The site on this bacterial carboxypeptidase regulatory-like domain-containing protein posed a problem of mixed chemistry. Its strands and loops placed nonpolar side chains beside charged ones, so a binder had to cover greasy surface while leaving polar groups with partners or access to water. The binder was a nanobody, numbered here sequentially along its chain. All structures and binding effects below were computational estimates, and only experiments could confirm them.

Target sequence: MNKLLFAVVFASFLASACSSGGPVNYPVAGEVILDGKPVGNKDDAVIRFETTDNKGNTSESFVVEGKYLVKLTEGNYKVSLTWSKKTGKILKTKIAGPGQESEEIIQMIPVKYGAQSTLKRDISAKNLRHDFDLKSK

Starting nanobody: QVQLQESGGGLVQSGGSLRLSCAASRNISSFYFMGWYRQAPGNQRELVASINFAGSLDYVDSVKGRFTISRDIAENTVYLQMNSLNPEDTAVYYCKGELLEGRDIEDYWGKGTQVTVSS

This is the structural model for those sequences.
């Protein structure tokens, strides 16, 4: 009797859970400044939030004139940034075919906030604004 | 203290055009989202058109190709150009803005402007 009742309750509960029971995402926003200048211009800068719980969940947003908005569940996150800027210098490479020139792209974000970032933030429903005042030195 | 004020509504014949304006008391480039919603009697308020902080535009399918959202930073105003209007576009149109205030993004609504399309 308990096995049949359990199976029926599971099916009904799962259907209801699929419609309403998922984890809540919160709008997390703020400003990103590098050396006093707003980060990002259209689509050249990204902020990434990766959960620290080894599940590997990553959420990201463009950073546009220092603004970002990303939907996150509550928890602890590692934060990293990129801001890729074209220098105008044309690169000469032996592996490029005819008519294939590339423009130099540099990373404006110091490695300590990018590939080797140690930035962390605790996200909760009570504190959804997280600003980043970054220094190149 | 943020105010949004709609204007430009009215009565128009089917096939006609109107331009709605939403004047903001804050710099519109500060908003994370600005959008037009509409509500016909007996219906829920629905998104019509929007522009976000990254410049991304969105439209409900029923208005694509007929309506255009735009903004004028110098005039601090968001527009909705409505062409090829039909009676099903009859509704109160509301301007919404989403602004980061202190710790949270807050929603601001205008009072609405009536659009009536006669057959």
């Amino acid at each position: 009797m308990n096995k049949l009742l359990f199976a029926v309750v599971f099916a009904s509960f799962l259907a209801s859970a699929c419609s309403s029971g998922g984890p809540v995402n919160y709008p997390v926003a703020g400003e990103v400044i590098l050396d006093g200048k707003p980060v990002g211009n259209k689509d050249d800068a990204v902020i990434r939030f990766e959960t620290t719980d080894n599940k590997g969940n990553t959420s990201e947003s463009f950073v546009v004139e220092g603004k970002y908005l990303v939907k996150l569940t509550e928890g602890n996150y590692k934060v990293s940034l990129t801001w890729s800027k074209k220098t105008g210098k044309i690169l000469k490479t032996k592996i490029a075919g005819p008519g294939q020139e590339s423009e130099e792209i540099i990373q404006m974000i110091p490695v300590k906030y990018g590939a080797q970032s140690t930035l962390k933030r605790d996200i909760s429903a009570k504190n959804l604004r997280h600003d980043f005042d970054l220094k190149s030195k | 203290q943020v105010q949004l004020q709609e204007s430009g509504g009215g009565l128009v014949q089917s096939g006609g055009s109107l331009r709605l304006s939403c004047a903001a008391s804050r710099n519109i480039s500060s908003f994370y989202f600005m959008g037009w919603y509409r509500q016909a009697p007996g219906n829920q308020r629905e998104l019509v058109a929007s522009i976000n902080f990254a410049g991304s535009l969105d439209y409900v399918d029923s208005v694509k190709g007929r309506f255009t959202i735009s903004r004028d930073i110098a005039e601090n105003t968001v527009y909705l150009q409505m062409n090829s209007l039909n009676p099903e576009d009859t509704a109160v149109y509301y301007c919404k803005g989403e602004l980061l205030e202190g710790r949270d993004i807050e929603d601001y609504w205008g009072k609405g402007t009536q659009v009536t399309v006669s057959s």

Initially, the nanobody's Y32 in CDR1 and F53 in CDR2 lay against the target's strand around K67 and L69, while L100, G102 and I105 in CDR3 met target A29, R129 or both. Each variant was built from the best design so far, the incumbent, and compared with it.

## Variant 1: G102Q

G102 in CDR3 made a backbone hydrogen bond to target R129. With glutamine there, predicted affinity rose sharply, and this variant became the incumbent.

Q102 itself only grazed target N127 and R129, but its neighbors engaged: E101 bonded to R129 through its backbone, R103 paired backbone to backbone with target L128, and D104 settled against L128. Replacing a flexible glycine probably favored a loop shape that matched this part of the target.

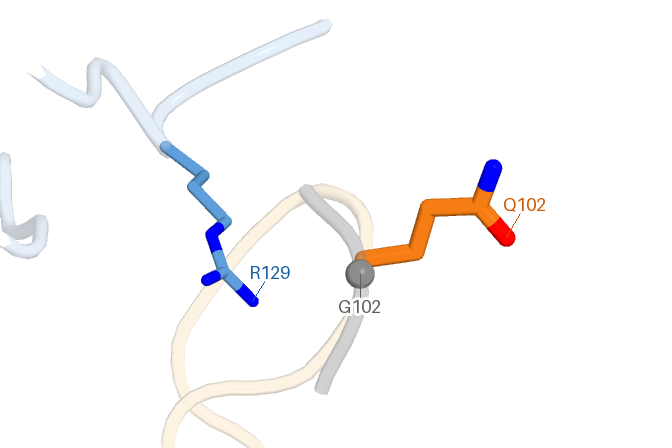
G102Q near target R129, with the old binder laid onto the new pose; in close-ups the old side chain is gray, the new one orange and target residues blue. Only one of the repeated predictions is pictured each time, with dashes for its possible hydrogen bonds; only those that persist from model to model count as bonds in the text.

## Variant 2: S30D

S30 in CDR1 lightly brushed target K67. Aspartate lowered predicted affinity and was not kept. D30 formed a salt bridge with target K71, but in a different binding arrangement, so the ion pair may have come at the expense of a better overall fit.

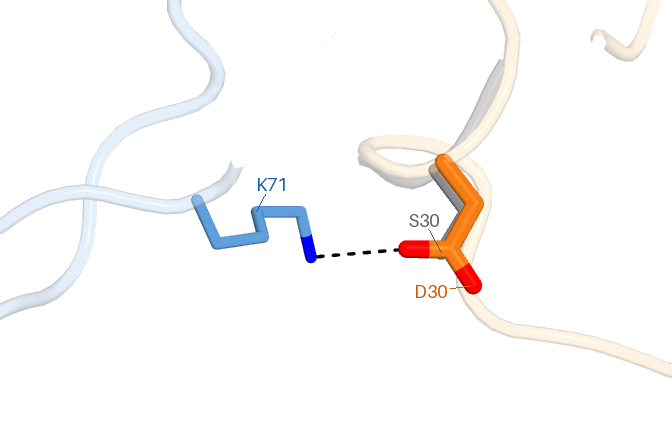
S30D and target K71, with the old binder laid onto the new pose.

## Variant 3: S30L+Y32M+E98Y

In CDR1, S30 skimmed target K67, while Y32 rested on A29, K67 and L69 and hydrogen-bonded to the G30 backbone. E98 in CDR3 had no lasting contact. Predicted affinity fell steeply.

L30 found no partner, M32 retained only K67, and Y98 reached target L14 and P27. The nanobody shifted, and although I105 gained target V28 and L128, backbone hydrogen bonds were lost from S29 to target K67 and from R103 to L128 and R129. Those losses and the missing tyrosine hydroxyl plausibly mattered, though no single substitution could be blamed.

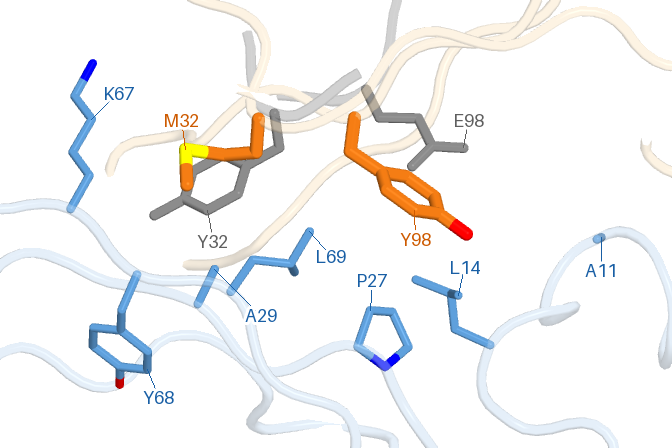
Y32M and E98Y, with target residues including L14, P27, A29 and K67.

## Variant 4: Q102P

Q102 sat at the fringe of target N127 and R129. Proline brought a large drop in predicted affinity, and the complex could not be modelled reliably. Its ring restricts the backbone and removes an amide hydrogen, which may have disrupted the surrounding hydrogen bonds to the target loop.

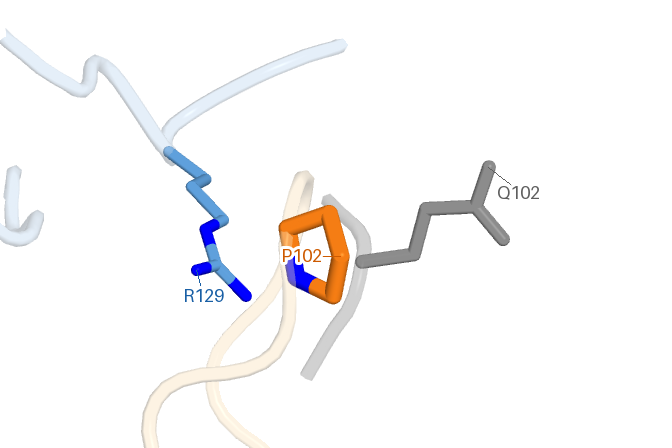
Q102P near target R129, with the variant laid onto the earlier design's pose.

## Variant 5: S30I+F53P+Q102P

This variant touched all three CDRs: S30 beside target K67, F53 against V64, K67, Y68 and L69, and Q102 near N127 and R129. Predicted affinity fell heavily, and no trustworthy pose emerged. Q102P had done as much alone, so the other two substitutions could not be judged.

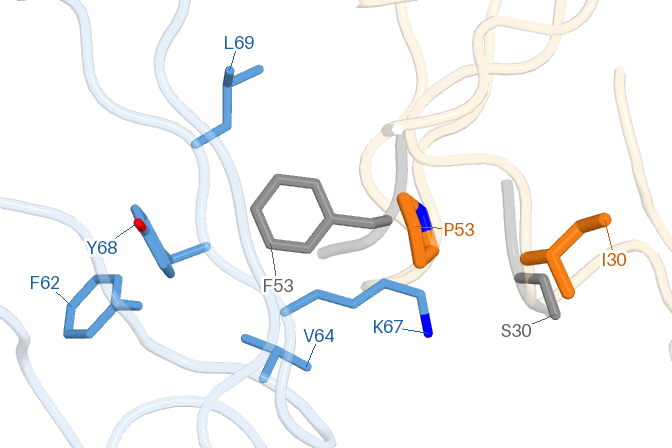
F53P and S30I near target V64, K67, Y68 and L69, with the variant laid onto the earlier design's pose.

## Variant 6: F53W

The ring of F53 in CDR2 covered target V64, K67, Y68 and L69. Enlarging it to tryptophan sent predicted affinity far down and left the binding mode uncertain. This patch may have suited the shape of a phenyl ring better than the wider, partly polar indole.

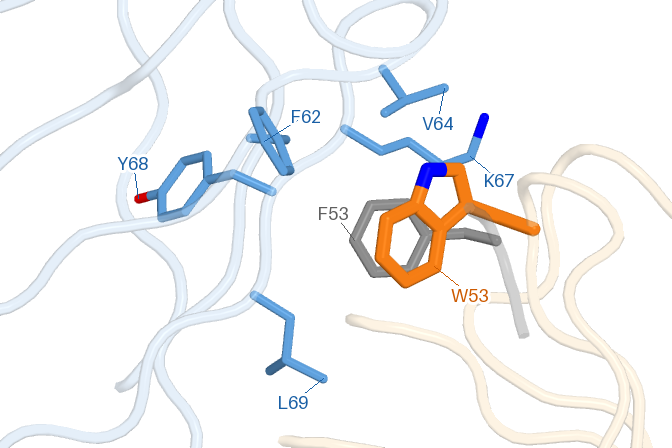
F53W near target V64, K67, Y68 and L69, with the variant laid onto the earlier design's pose.

## Variant 7: E98R

E98, near the start of CDR3, had no consistent partner on the target. Reversing its charge caused a steep fall in predicted affinity, with no dependable model of the complex. Contacts did not explain this, although an effect on the loop's own shape was possible.

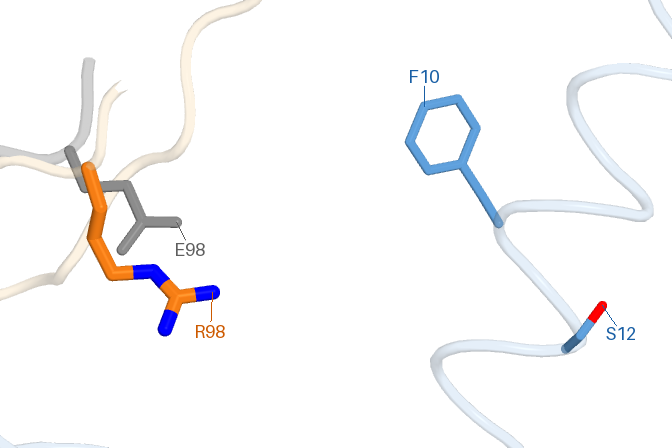
E98R, with target F10 and S12.

## Variant 8: F53W+K96L+E98N

F53 lay on the target's V64 and K67 to L69 patch, whereas K96 and E98 in CDR3 made no persistent contact. Predicted affinity was much lower.

W53 kept all four partners and added a hydrogen bond to the target K67 backbone, while L96 and N98 stayed unengaged. The nanobody moved, I105 picked up target F6, and S29 lost its bond to K67. Tryptophan could therefore occupy the patch, though perhaps only by displacing other contacts. The two CDR3 substitutions may also have contributed.

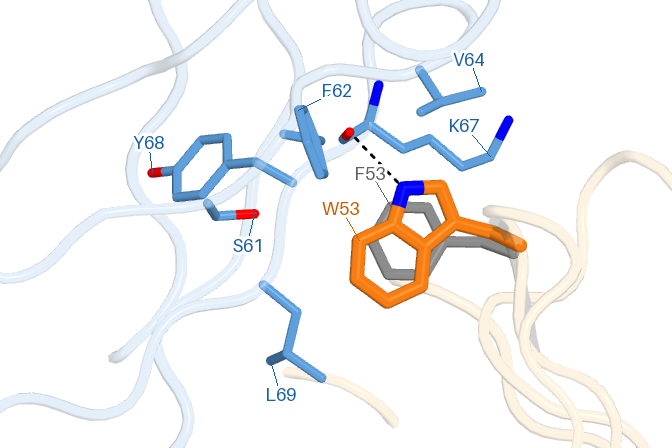
F53W, with target residues including V64, K67, Y68 and L69.

## Variant 9: S30E+F53W+D104E

S30 bordered target K67, F53 covered the patch around it, and D104 in CDR3 leaned on target L128. Together the substitutions cut predicted affinity severely.

The nanobody docked differently, with W53 on target P27, A29, L69 and R129 and bonded to the L128 backbone. E30 only grazed target L69 and K71, and E104 grazed V64. The tryptophan's new contacts apparently did not make up for losing the earlier arrangement.

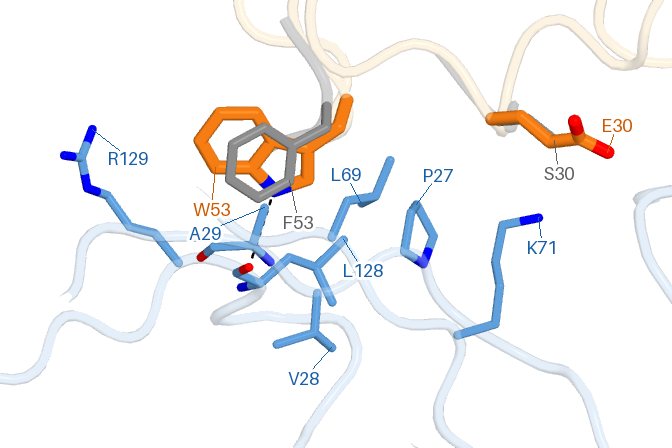
F53W and S30E near target A29, L69, K71, L128 and R129, with the old binder laid onto the new pose.

## Variant 10: D107I

D107, late in CDR3, did not regularly touch the target. Predicted affinity dropped markedly with isoleucine. I107 made no lasting contact either, so the interface offered no explanation; a branched, nonpolar residue may simply have suited the loop's base poorly.

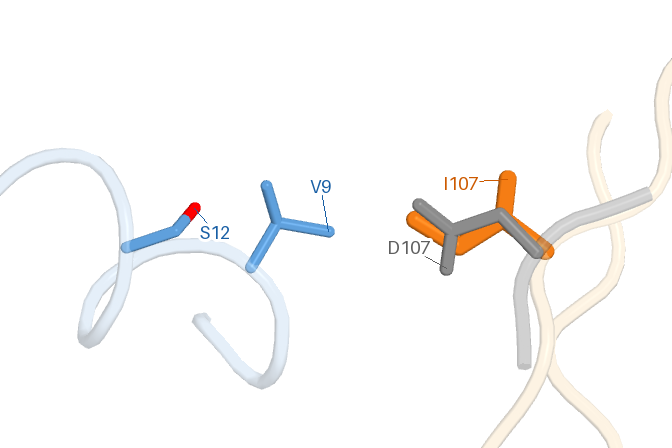
D107I, with target V9 and S12.

## Variant 11: D104G

D104 rested against target L128. Removing its side chain raised predicted affinity, making this the new incumbent. G104 had only glancing contact with target L128 and R129, so extra packing was not the reason. Glycine may have eased the CDR3 turn or removed a charge from beside a leucine, at least in this version of the loop.

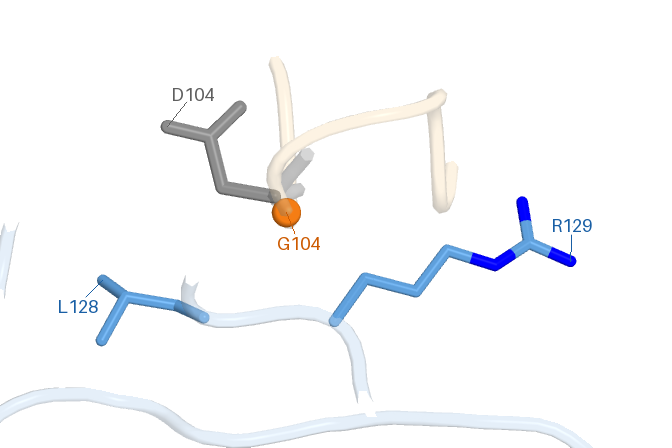
D104G beside target L128 and R129.

## Variant 12: I105L

I105 in CDR3 sat against target A29. Predicted affinity was essentially unchanged with leucine, and the incumbent stayed. L105 reached target L69 as well as A29, but Y32 lost a contact it had by then made with target Y68, suggesting an even exchange.

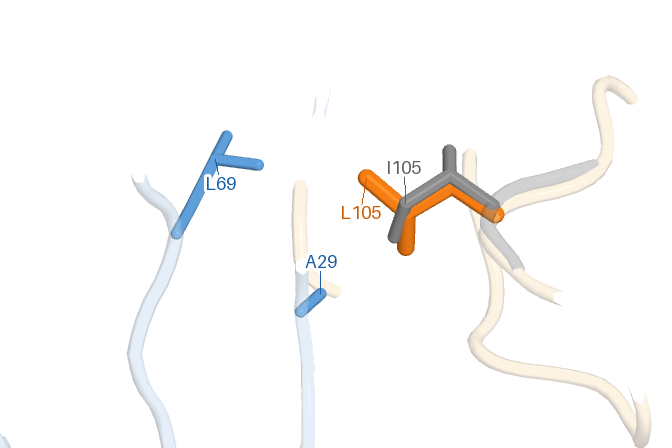
I105L with target A29 and L69.

## Variant 13: F53E

F53 still covered target V64, K67, Y68 and L69. With glutamate, predicted affinity plunged and no reliable pose was found. Although target K67 offered a positive charge, the patch probably needed nonpolar cover, which a water-seeking carboxylate could not supply.

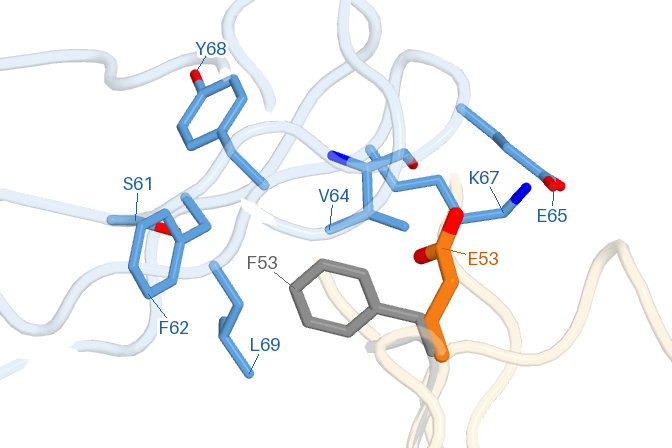
F53E near target V64, K67, Y68 and L69, with the variant laid onto the earlier design's pose.

## Variant 14: F33V+E101G+I105L

F33 in CDR1 had no regular target partner, E101 bonded through its backbone to target R129, and I105 touched A29. Predicted affinity rose, and all three substitutions entered the incumbent.

G101 kept the R129 bond, which needed no side chain. In a shifted pose, L105 spanned target A29 and L69, V33 brushed L69, and L100 gained target E31, while Y32 let go of L69. Since I105L alone had been neutral, the gain probably required one or both of the other substitutions, perhaps by letting the loops reseat.

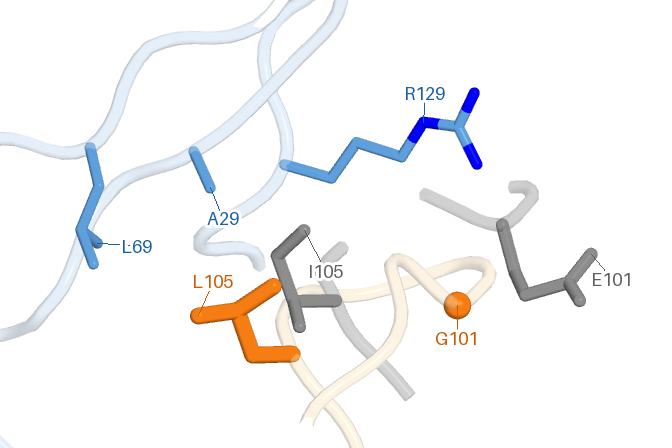
I105L and E101G with target A29, L69 and R129.

## Variant 15: D58T

D58 in CDR2 made no sustained contact with the target. Threonine left predicted affinity about level and was not adopted. T58 was equally uninvolved, consistent with a position outside the interface.

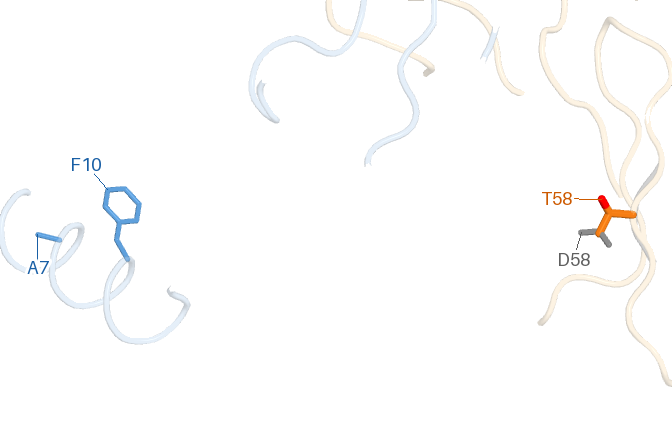
D58T, with target A7 and F10.

## Variant 16: G104D

G104 skirted target L128 and R129. Restoring aspartate made little difference to predicted affinity, so glycine stayed. D104 again leaned on L128, and the nanobody moved somewhat. Glycine's earlier advantage thus seemed to depend on context, possibly because the intervening substitutions, including E101G, had given the loop another way to relax.

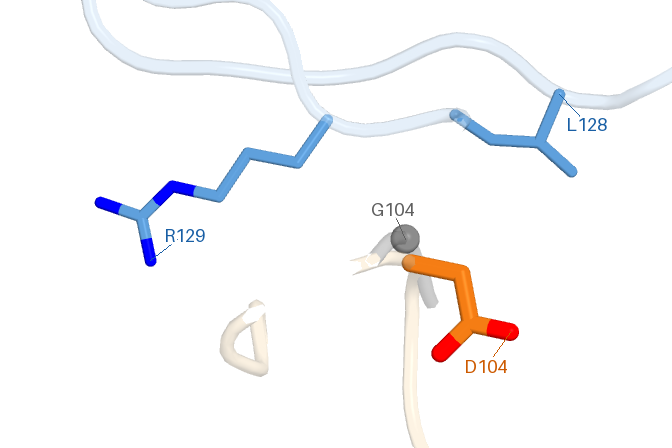
G104D beside target L128 and R129.

## Variant 17: S29Q+Y32W+D107R

S29 in CDR1 made a backbone hydrogen bond to target K67. Y32 contacted A29, K67 and Y68 and bonded to the G30 backbone, while D107 had no steady partner. Predicted affinity held roughly constant, and the incumbent remained.

Q29 preserved the backbone bond and R107 stayed unengaged. W32 lay against target E31 and K67 and bonded to the Y68 backbone instead. Another aromatic hydrogen-bond donor therefore seemed acceptable at 32, and aspartate dispensable at 107, though opposing effects could have cancelled.

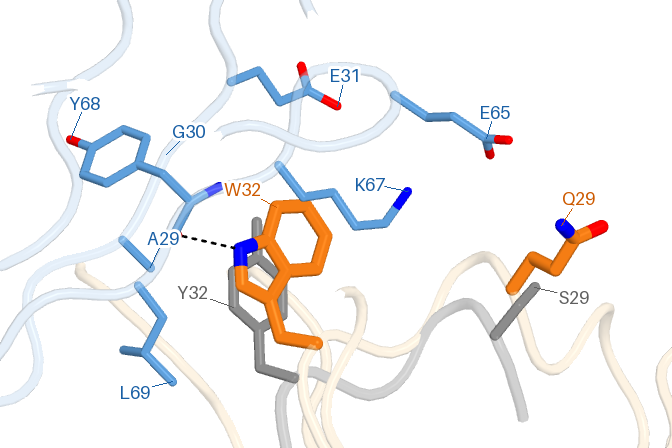
Y32W and S29Q, with target residues including G30, E31, K67 and Y68.

## Variant 18: Y32I+D58G+G101T

Y32 bridged the target strands carrying G30 and K67, D58 had no regular contact, and G101 bonded to target R129. Predicted affinity fell a long way, with no credible pose. Isoleucine lacked both ring and hydrogen-bond donor, and threonine may have constrained CDR3, but the three effects could not be separated.

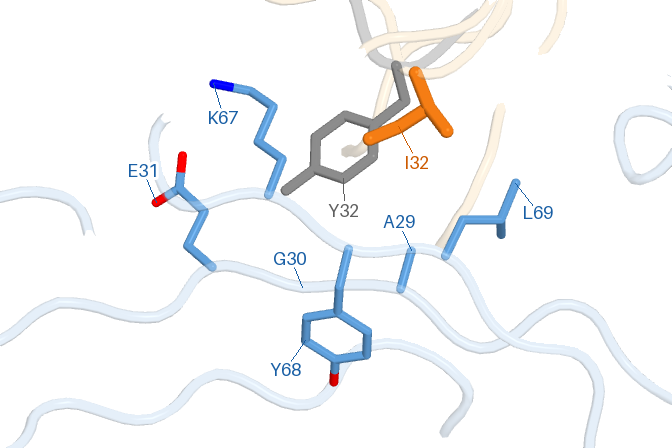
Y32I, with target residues including A29, G30, K67 and Y68.

## The resulting design and the target's preferences

The best design was variant 14, carrying F33V+E101G+G102Q+D104G+I105L relative to the start. Its predicted affinity was far higher than the original's, and its interface was modelled with confidence.

Final sequence: QVQLQESGGGLVQSGGSLRLSCAASRNISSFYVMGWYRQAPGNQRELVASINFAGSLDYVDSVKGRFTISRDIAENTVYLQMNSLNPEDTAVYYCKGELLGQRGLEDYWGKGTQVTVSS

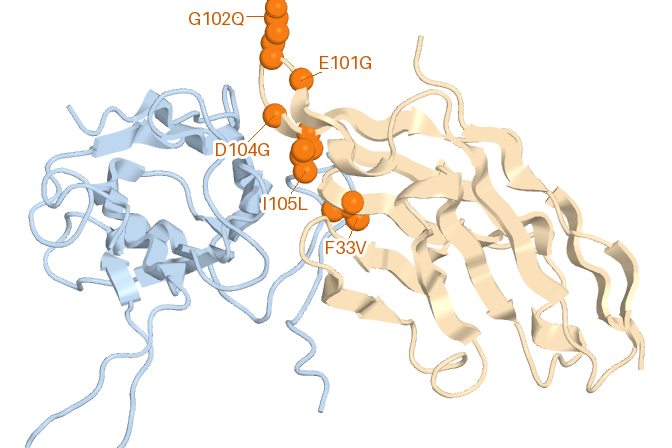
The final complex, with the target pale blue, the binder pale orange and side chains that differ from the start as orange spheres.

The predictions favored two aromatic anchors on the binder. Position 53 did best as phenylalanine, covering target V64, K67, Y68 and L69. Position 32 appeared to need a ring able to donate a hydrogen bond to the target backbone, either tyrosine or possibly tryptophan. Aliphatic side chains completed the cover, with L100 over target A29, G30, E31 and R129, and leucine or isoleucine at 105 against A29.

The polar contacts relied largely on backbone: binder S29 to target K67, G101 to R129, and R103 to L128 and R129. Glutamine at 102 was favored, apparently for the loop shape it supported, while glycine at 104 helped in only one of two backgrounds.

The predictions argued against proline at 102, tryptophan or glutamate at 53, aspartate at 30 and, less certainly, nonaromatic residues at 32. They also disfavored arginine at 98 and isoleucine at 107, even though neither position had touched the target steadily. Above all, they favored keeping the aromatic anchors and backbone bonds together over gaining a new contact that cost that arrangement.